Student: The target is a phage ABA sandwich domain-containing protein from bacteria. Its sequence is: MPKMPLWKTPKDIAKALEDGDGFWEDERWSPIMLIVMSGTEYEGREISVAWQIEFDPSEDVFEAANARLEDKEIDPDGYGWGEYIQKAIQESNPVLAKRLHTTDCELGTCVIWVESEDDCRALLEATWKLIFTE
The binder is a nanobody, numbered sequentially along the chain shown. It starts as: QVQLVESGGGLVQAGASLRLSCAASGSFASSASADVGWYRQAPGKQRELVAAIISKDRSTNYADSVKGRFTISRDRAKNMVYLQMNSLKPEDTAVYYCNFVVTIAGRELDSWGQGTQVTVSS

Modelled complex:
Amino acid sequence: MPKMPLWKTPKDIAKALEDGDGFWEDERWSPIMLIVMSGTEYEGREISVAWQIEFDPSEDVFEAANARLEDKEIDPDGYGWGEYIQKAIQESNPVLAKRLHTTDCELGTCVIWVESEDDCRALLEATWKLIFTE
Amino acid sequence: QVQLVESGGGLVQAGASLRLSCAASGSFASSASADVGWYRQAPGKQRELVAAIISKDRSTNYADSVKGRFTISRDRAKNMVYLQMNSLKPEDTAVYYCNFVVTIAGRELDSWGQGTQVTVSS
Repeated sequence: MPKMPLWKTPKDIAKALEDGDGFWEDERWSPIMLIVMSGTEYEGREISVAWQIEFDPSEDVFEAANARLEDKEIDPDGYGWGEYIQKAIQESNPVLAKRLHTTDCELGTCVIWVESEDDCRALLEATWKLIFTE
Repeated sequence: QVQLVESGGGLVQAGASLRLSCAASGSFASSASADVGWYRQAPGKQRELVAAIISKDRSTNYADSVKGRFTISRDRAKNMVYLQMNSLKPEDTAVYYCNFVVTIAGRELDSWGQGTQVTVSS
């Protein structure tokens, strides 16, 4: 089982985003991609920083995790994983579950984003555990 | 944002094959949610879709004029997108552009390469 990375981000995320032309990402969480983006609008609200995780469940590294979803009769695609993660978080952290944005999920990619660093840490750590530790 | 560099173009005879490569680097180069594609533009014409891999529905799409002759593929481990072009015709003469489209927090980000020239002589 792969070891979960330590949560580590720039002390000044706004500066890191400026230096990265509006983006910052962390490859240590591979095969899950962590992406941070400055400034966006969502449903008429200004969002100063968006925190996104995404992964392609067809990659070989997800084979065991996908088999567990199939045993639960959940399609192991981006939609199925998005729904599964949201339901799991609803059971363990219902406050976080209300703040997840899952509508960018696609057949080929599970995509979830949130509006804060603390929520992203909780989301990413929970997602890691669901995939690699069951 | 992703940086795209195309290569593999050149001058060839009708009936020949070429393989175009697109090297992706920078932010999102390995993104699974990216739609990737090849477009082409002949002199005096609008840019047209040649081939695309669409993450949204895991589909691969081709222009009717290239079906059966061209094949798009992506190697995400190497951050490469390819276009295998077989049975080339003079009508395939164009500048070929690599394209990446990714969505981050509902915002669509569209990137293009500088293009590579393909010329097919009769």
All the structures and binding outcomes we discuss are computed, and none has been measured. The first variant carries two substitutions in CDR2, Lys56 to Ala and Arg58 to Gly. Is the pair expected to be affinity-enhancing or affinity-reducing?

Tutor: Expected to be reducing, so the starting design remains the incumbent. Arg58's side chain hydrogen-bonds to the backbone of the target's Leu107 and packs against Leu107 and Gly108; Gly58 has no steady contact. Ala56 still touches the target's Glu106 but loses a backbone pairing with Leu107. The binder's Ser55 also drops hydrogen bonds to Gly108 and Thr109. Losing the long arginine side chain probably matters, though the pair can't be separated here.

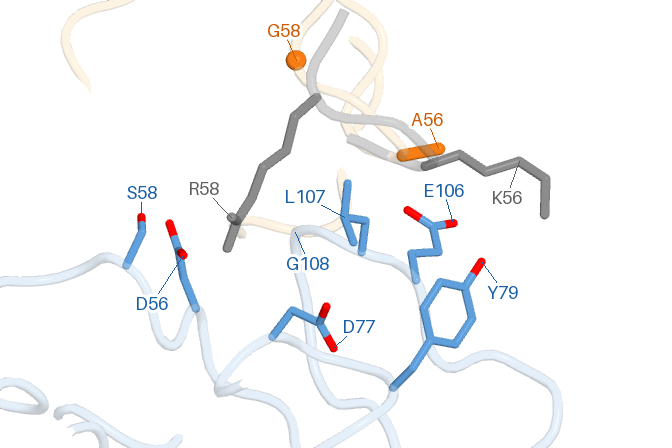
Lys56 to Ala and Arg58 to Gly near the target's Glu106, Leu107 and Gly108, with the old side chains in gray, the new ones in orange and the target's residues in blue. The close-ups each come from a single predicted structure, whose polar contacts are dashed; the text follows the consensus of the predictions, so the two can differ.

Student: Next is a single substitution in CDR3, Ile104 to Leu. Rate it: helps, hurts, or neutral?

Tutor: Neutral, by prediction, and the incumbent stays. Ile104 packs on the target's Ile35, Met37 and Gln52. Leu104 keeps Ile35 and Met37, and exchanges Gln52 for Phe23. The two side chains are similar in size and equally greasy, which likely explains the tie.

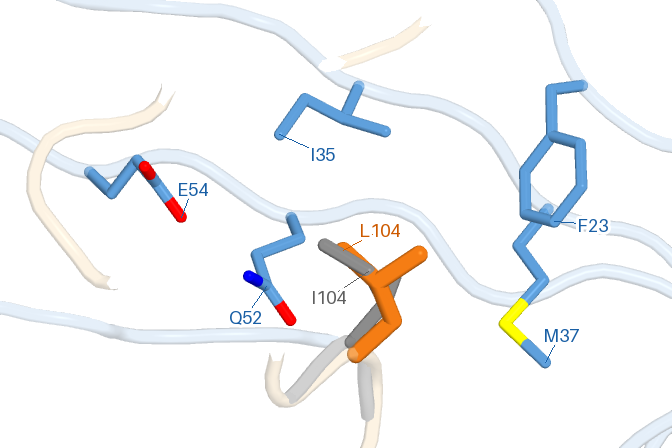
Ile104 to Leu beside the target's Phe23, Ile35, Met37 and Gln52.

Student: Now Ser30 to Asn in CDR1 comes together with Ile104 to Thr in CDR3. Is this variant likely to make the binder stickier toward the target?

Tutor: No, it is predicted to be less sticky, and the incumbent is kept. Residue 30 only grazes the target's Met33, before and after. Thr104 keeps Met37 and gains a hydrogen bond to Gln52, but gives up its packing on Ile35. Elsewhere, the binder's Ser33 loses its hydrogen bond to Glu54, and Ser55 loses two. A smaller, more polar side chain at 104 seems a poor match for this greasy patch, although Asn30 came along with it.

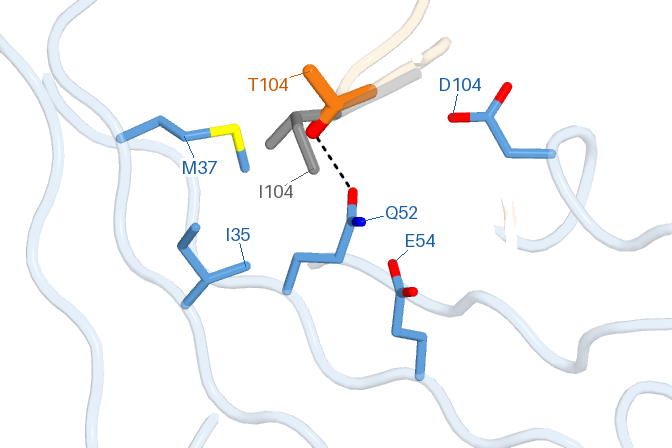
Ile104 to Thr, with the target's Ile35, Met37 and Gln52 drawn.

Student: Two more CDR3 substitutions arrive as a pair: Arg107 to Lys and Leu109 to Phe. Affinity-enhancing or affinity-reducing?

Tutor: Expected to be enhancing, so this variant becomes the incumbent. Arg107 packs on the target's Met37, whereas Lys107 forms a salt bridge with Glu41 and hydrogen-bonds to its backbone. Leu109 packs on Phe23; Phe109 covers both Phe23 and Met37. Opposite charges at one position and a larger aromatic surface at the other both look favorable, but the prediction doesn't divide the credit.

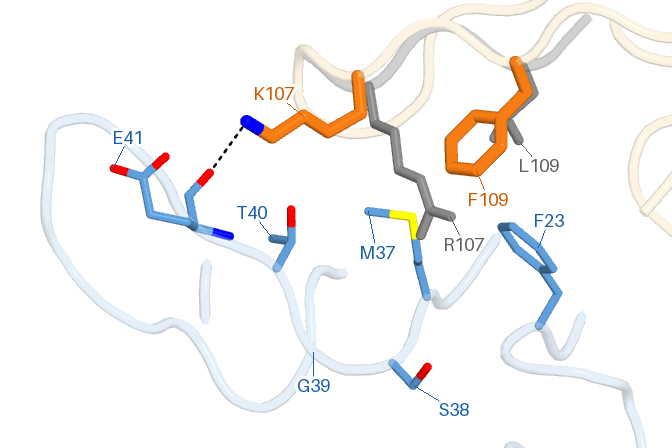
Arg107 to Lys and Leu109 to Phe, shown with the target's Phe23, Met37 and Glu41.

Student: On that new incumbent, take Asp57 to Thr in CDR2. Helps, hurts, or neutral?

Tutor: Predicted neutral, and the incumbent holds. Both Asp57 and Thr57 make only marginal contact with the target's Leu107. Lys107 loses its hydrogen bond to the backbone of Glu41, without a visible cost. A side chain so lightly engaged probably has little to lose.

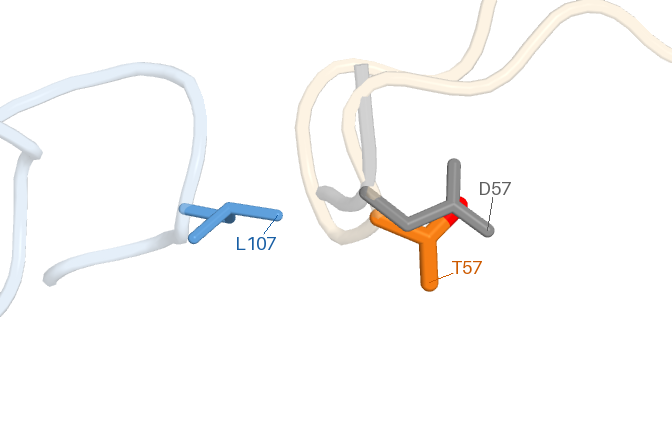
Asp57 to Thr beside the target's Leu107.

Student: Lys56 to Ala returns, this time with Val101 to Lys in CDR3 and with Arg58 left in place. Is the binder likely to be stickier?

Tutor: Yes, likely stickier according to the model, and this variant is the new incumbent. Ala56 still packs on the target's Glu106 and keeps the backbone pairing with Leu107, losing only a backbone hydrogen bond to Glu106. Residue 101 has no steady target contact either way. Other CDR3 contacts shift: the backbone of Ala105 gains a hydrogen bond to Thr40 while that of Thr103 loses one to Gln52. These contacts don't clearly explain the gain, nor show which substitution brings it.

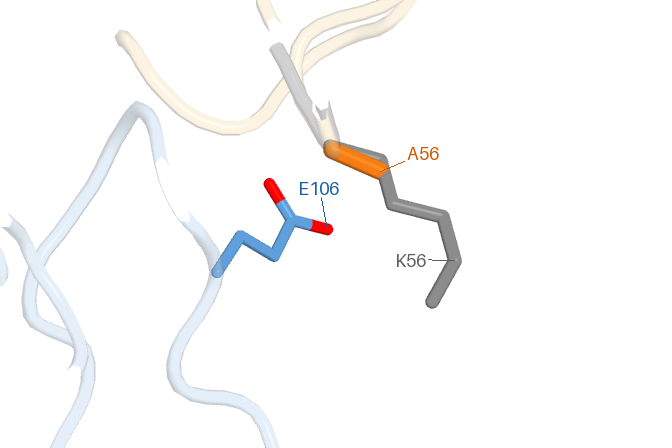
Lys56 to Ala beside the target's Glu106.

Student: What about Ala32 to Lys in CDR1 with Ile104 to Arg in CDR3? Enhancing or reducing?

Tutor: Expected to be strongly reducing; the incumbent stays. Lys32 still packs on the target's Asp56, but the backbone hydrogen bonds from residue 32 to Glu54 and Thr109 vanish. Arg104 gains a salt bridge with Glu54, yet no longer packs on Ile35. Ser33 loses both its hydrogen bonds to Glu54. A likely reason is that a charged side chain suits the greasy patch under residue 104 badly, and the salt bridge doesn't make up for it. Lys32 may share the blame.

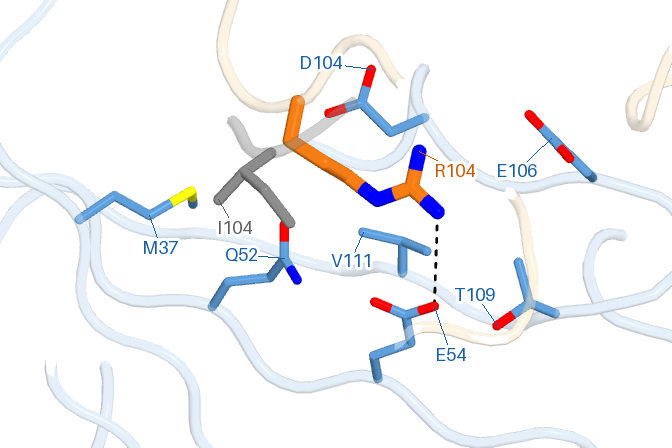
Ile104 to Arg, with the target's Met37, Gln52, Glu54 and Asp104 among the residues drawn.

Student: Ser33 to Asn, alone in CDR1. How do you rate it?

Tutor: It hurts, by prediction, so the incumbent is unchanged. Ser33 hydrogen-bonds to the target's Glu54 through both side chain and backbone, and packs on Thr109. Asn33 keeps the backbone bond and the packing, and adds contact with Val111, but its side chain no longer bonds to Glu54. Asparagine is polar too, so its larger size may be what fits poorly.

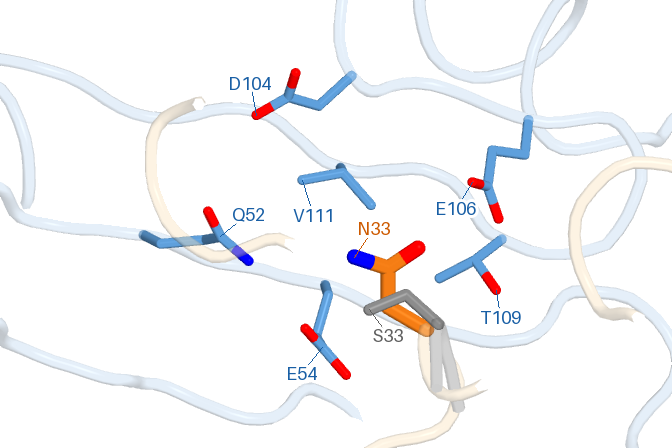
Ser33 to Asn near the target's Glu54, Thr109 and Val111.

Student: And Lys107 to Asp in CDR3, also alone? Stickier or not?

Tutor: Likely less sticky, the model says, and the incumbent stays. Lys107 now packs on the target's Met37. Asp107 does so too and adds a hydrogen bond to Thr40, while Ala105's backbone loses its own bond to Thr40. The reversed charge is the probable problem, because the target's acidic Glu41 is nearby.

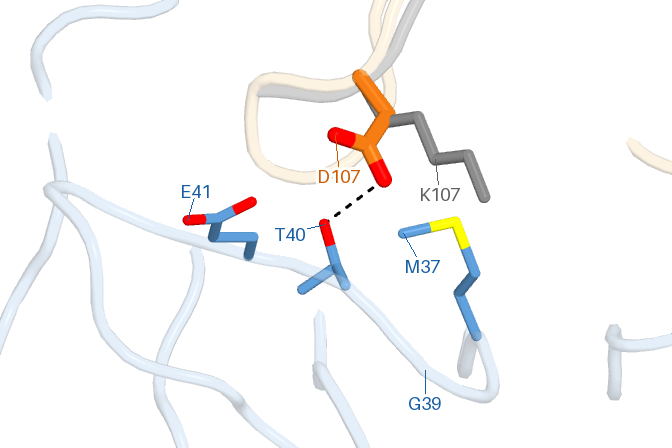
Lys107 to Asp, with the target's Met37, Thr40 and Glu41 drawn.

Student: Its CDR3 neighbor next: Ala105 to Phe. Expected to enhance affinity or reduce it?

Tutor: Expected to reduce it, and by a large margin, so the incumbent stands. Ala105 packs on the target's Trp113 while its backbone hydrogen-bonds to Thr40 and Gln52. Phe105 packs more widely, on Met37, Ala50, Gln52 and Trp113, but both backbone bonds disappear. Ile104 also loses Met37, and Gly106 loses its backbone bond to Asp104. The ring is probably too bulky for this spot.

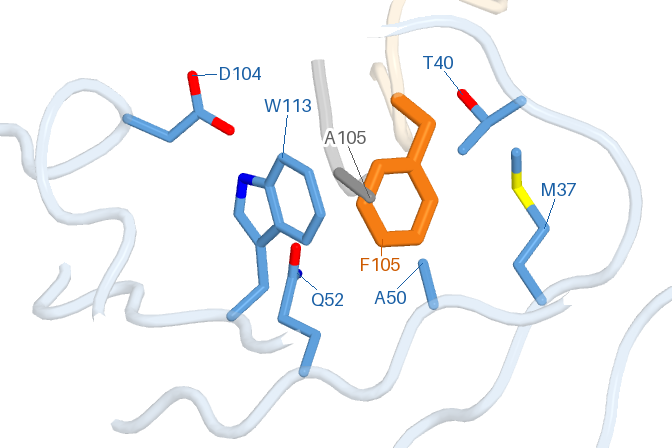
Ala105 to Phe among the target's Met37, Ala50, Gln52 and Trp113.

Student: Ser27 to Gly in CDR1: helps, hurts, or neutral?

Tutor: Predicted neutral, with no change of incumbent. Ser27 packs on the target's Phe23, and Gly27 merely brushes Phe23, Glu25 and Ile35. Ser33 also loses its backbone hydrogen bond to Glu54. Serine is small to begin with, so there may be little packing to give up.

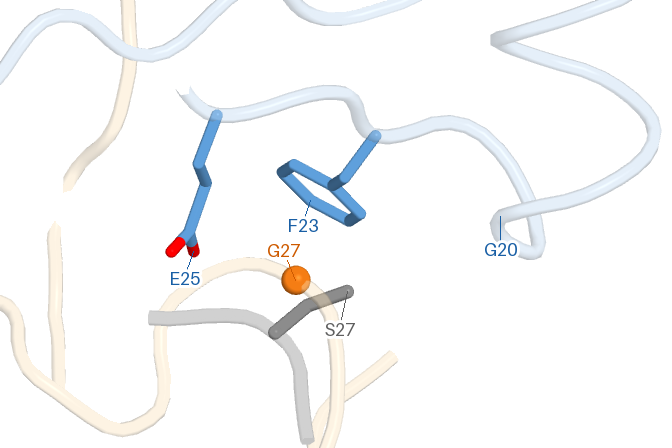
Ser27 to Gly beside the target's Phe23 and Glu25.

Student: Now Ser33 to Asp in CDR1 joins Asp57 to Tyr in CDR2. Is that pair likely to make the binder stickier?

Tutor: No, likely less sticky by the model's account, and the incumbent stays. Asp33 loses both hydrogen bonds to the target's Glu54 and puts its negative charge close to Glu106. It still packs on Thr109 and picks up Val111. Tyr57 hardly meets Leu107, much as Asp57 did. Repulsion between like charges is a plausible cause, though Tyr57 can't be fully cleared.

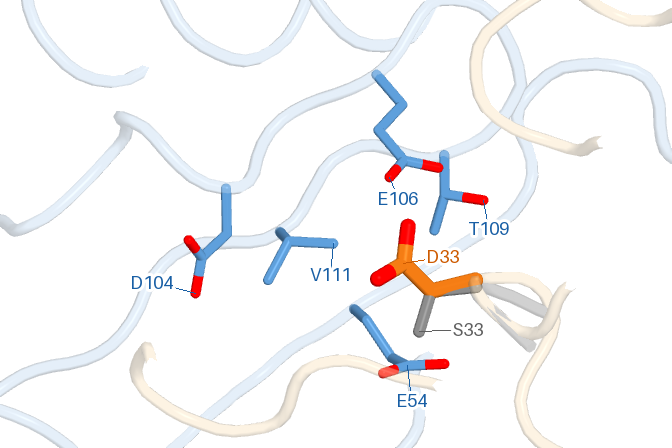
Ser33 to Asp, with the target's Glu54, Glu106, Thr109 and Val111 in view.

Student: Two greasy CDR1 substitutions together: Phe28 to Leu and Ala32 to Ile. Enhancing or reducing?

Tutor: Expected to be neither, so the incumbent remains. Leu28 keeps Phe28's packing on the target's Phe23 and its backbone hydrogen bond to Glu25, and adds Ile35. Ile32 reaches Met33, Glu54 and Phe55 as well as Asp56, but its backbone loses the bond to Thr109. Extra greasy contact and lost hydrogen bonds may offset each other.

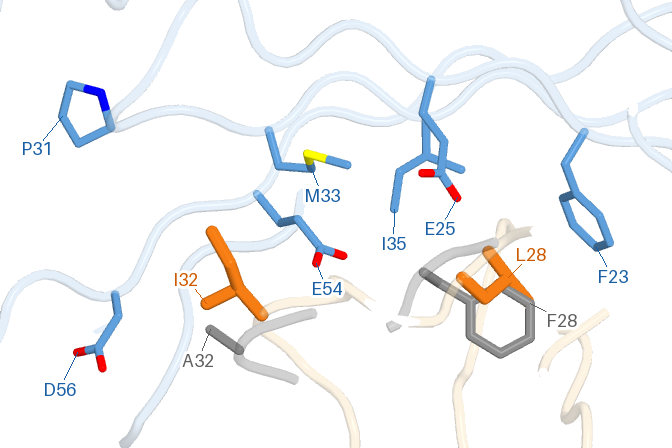
Phe28 to Leu and Ala32 to Ile, near the target's Phe23, Ile35, Met33 and Asp56.

Student: Phe28 to Met, paired with Ser55 to Ala in CDR2. Your rating?

Tutor: Hurts, in the prediction; the incumbent is retained. Met28 packs on the target's Phe23 and Ile35 and keeps the backbone bond to Glu25. Ala55 only skims the loop where Ser55 hydrogen-bonds to Glu106 and Thr109. Alanine can't replace those side-chain bonds, which is the likelier reason, but the two substitutions aren't tested apart.

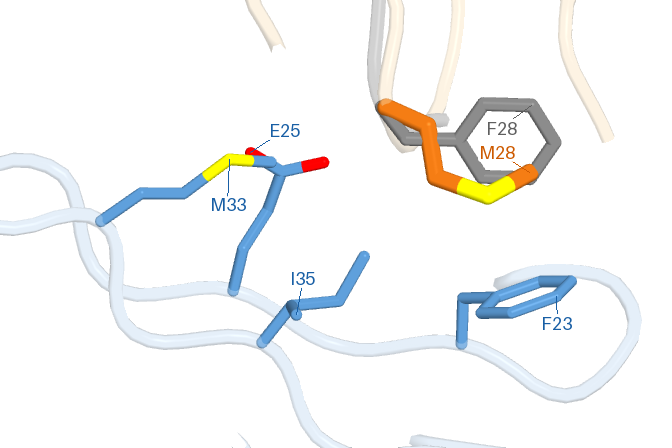
Phe28 to Met, with the target's Phe23, Glu25 and Ile35 drawn.

Student: Ala56 to Tyr in CDR2 with Lys107 to Ser in CDR3. Stickier?

Tutor: No, likely unchanged in the model, and the incumbent stays. Tyr56 gains packing on the target's Tyr79 and Leu107 and a hydrogen bond to Tyr79, while still touching Glu106. Ser107 exchanges packing on Met37 for a hydrogen bond to Thr40. Ser55 loses its bond to Thr109, and Arg58 gains one there. The gains and losses may cancel, but the contacts can't prove it.

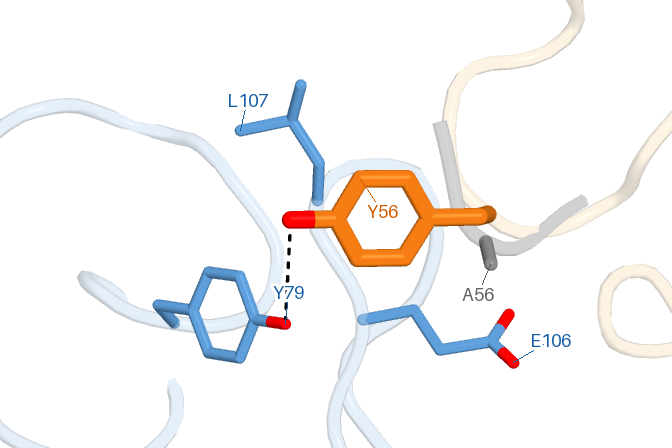
Ala56 to Tyr near the target's Tyr79, Glu106 and Leu107.

Student: Phe28 to Tyr, alone in CDR1. Is it expected to be affinity-enhancing or affinity-reducing?

Tutor: Expected to be enhancing, and it becomes the incumbent. Like Phe28, Tyr28 packs on the target's Phe23 and makes a backbone hydrogen bond to Glu25. Tyrosine keeps the aromatic ring and adds a hydroxyl, but that group has no listed partner, so the contacts leave the gain unexplained.

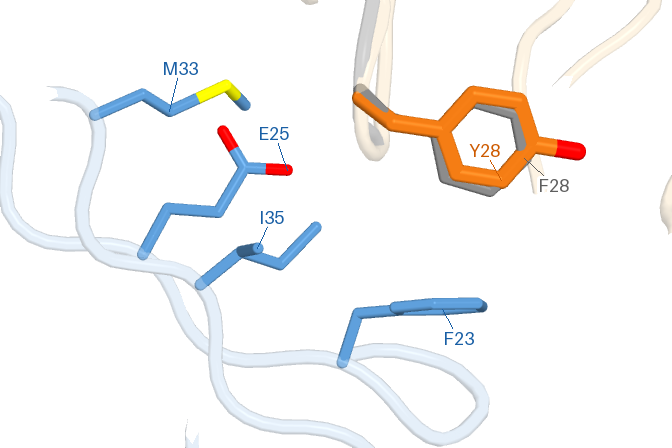
Phe28 to Tyr, with the target's Phe23, Glu25 and Ile35 shown.

Student: So which design is the overall best?

Tutor: That last variant. It carries Phe28 to Tyr, Lys56 to Ala, Val101 to Lys, Arg107 to Lys and Leu109 to Phe, and is predicted to bind far better than the start. Its sequence is: QVQLVESGGGLVQAGASLRLSCAASGSYASSASADVGWYRQAPGKQRELVAAIISADRSTNYADSVKGRFTISRDRAKNMVYLQMNSLKPEDTAVYYCNFKVTIAGKEFDSWGQGTQVTVSS

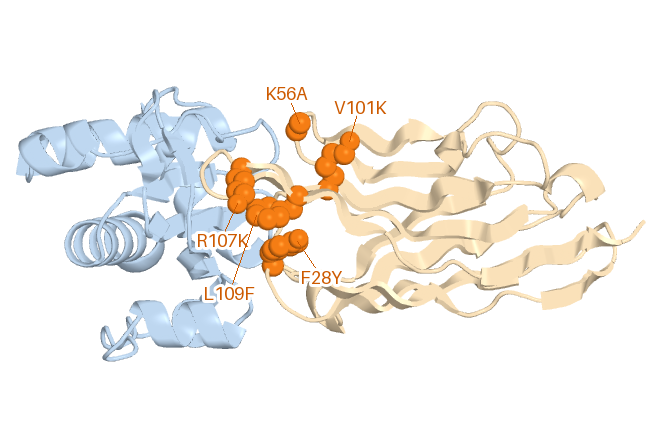
The whole final complex, with the target in pale blue, the binder in pale orange and the side chains that differ from the start as orange spheres.

Student: What does this target want from a binder, then?

Tutor: The predictions favor greasy side chains over the target's Phe23, Ile35 and Met37. At 104, Ile or Leu serves equally well, while variants with Thr or Arg there fare worse, each alongside a second substitution. Phe109 belongs to a winning pair, and Tyr28 is favored on its own.

Near the target's Glu54, position 33 wants a small serine: Asn alone hurts, and Asp hurts in a pair. Position 105 wants to stay small, since Phe alone is very costly. Ser55 and Arg58 appear to hold the loop from Glu106 to Thr109, but each was only changed alongside another residue.

At 107, avoid a negative charge near Glu41. Lysine is the carried choice, though serine breaks even when paired with Tyr56. Positions 27 and 57 look forgiving, and Ala56 is sufficient beside Arg58. Above all, new contacts alone are a poor guide: Phe105 and Arg104 both gain some, yet their variants are predicted to be much weaker.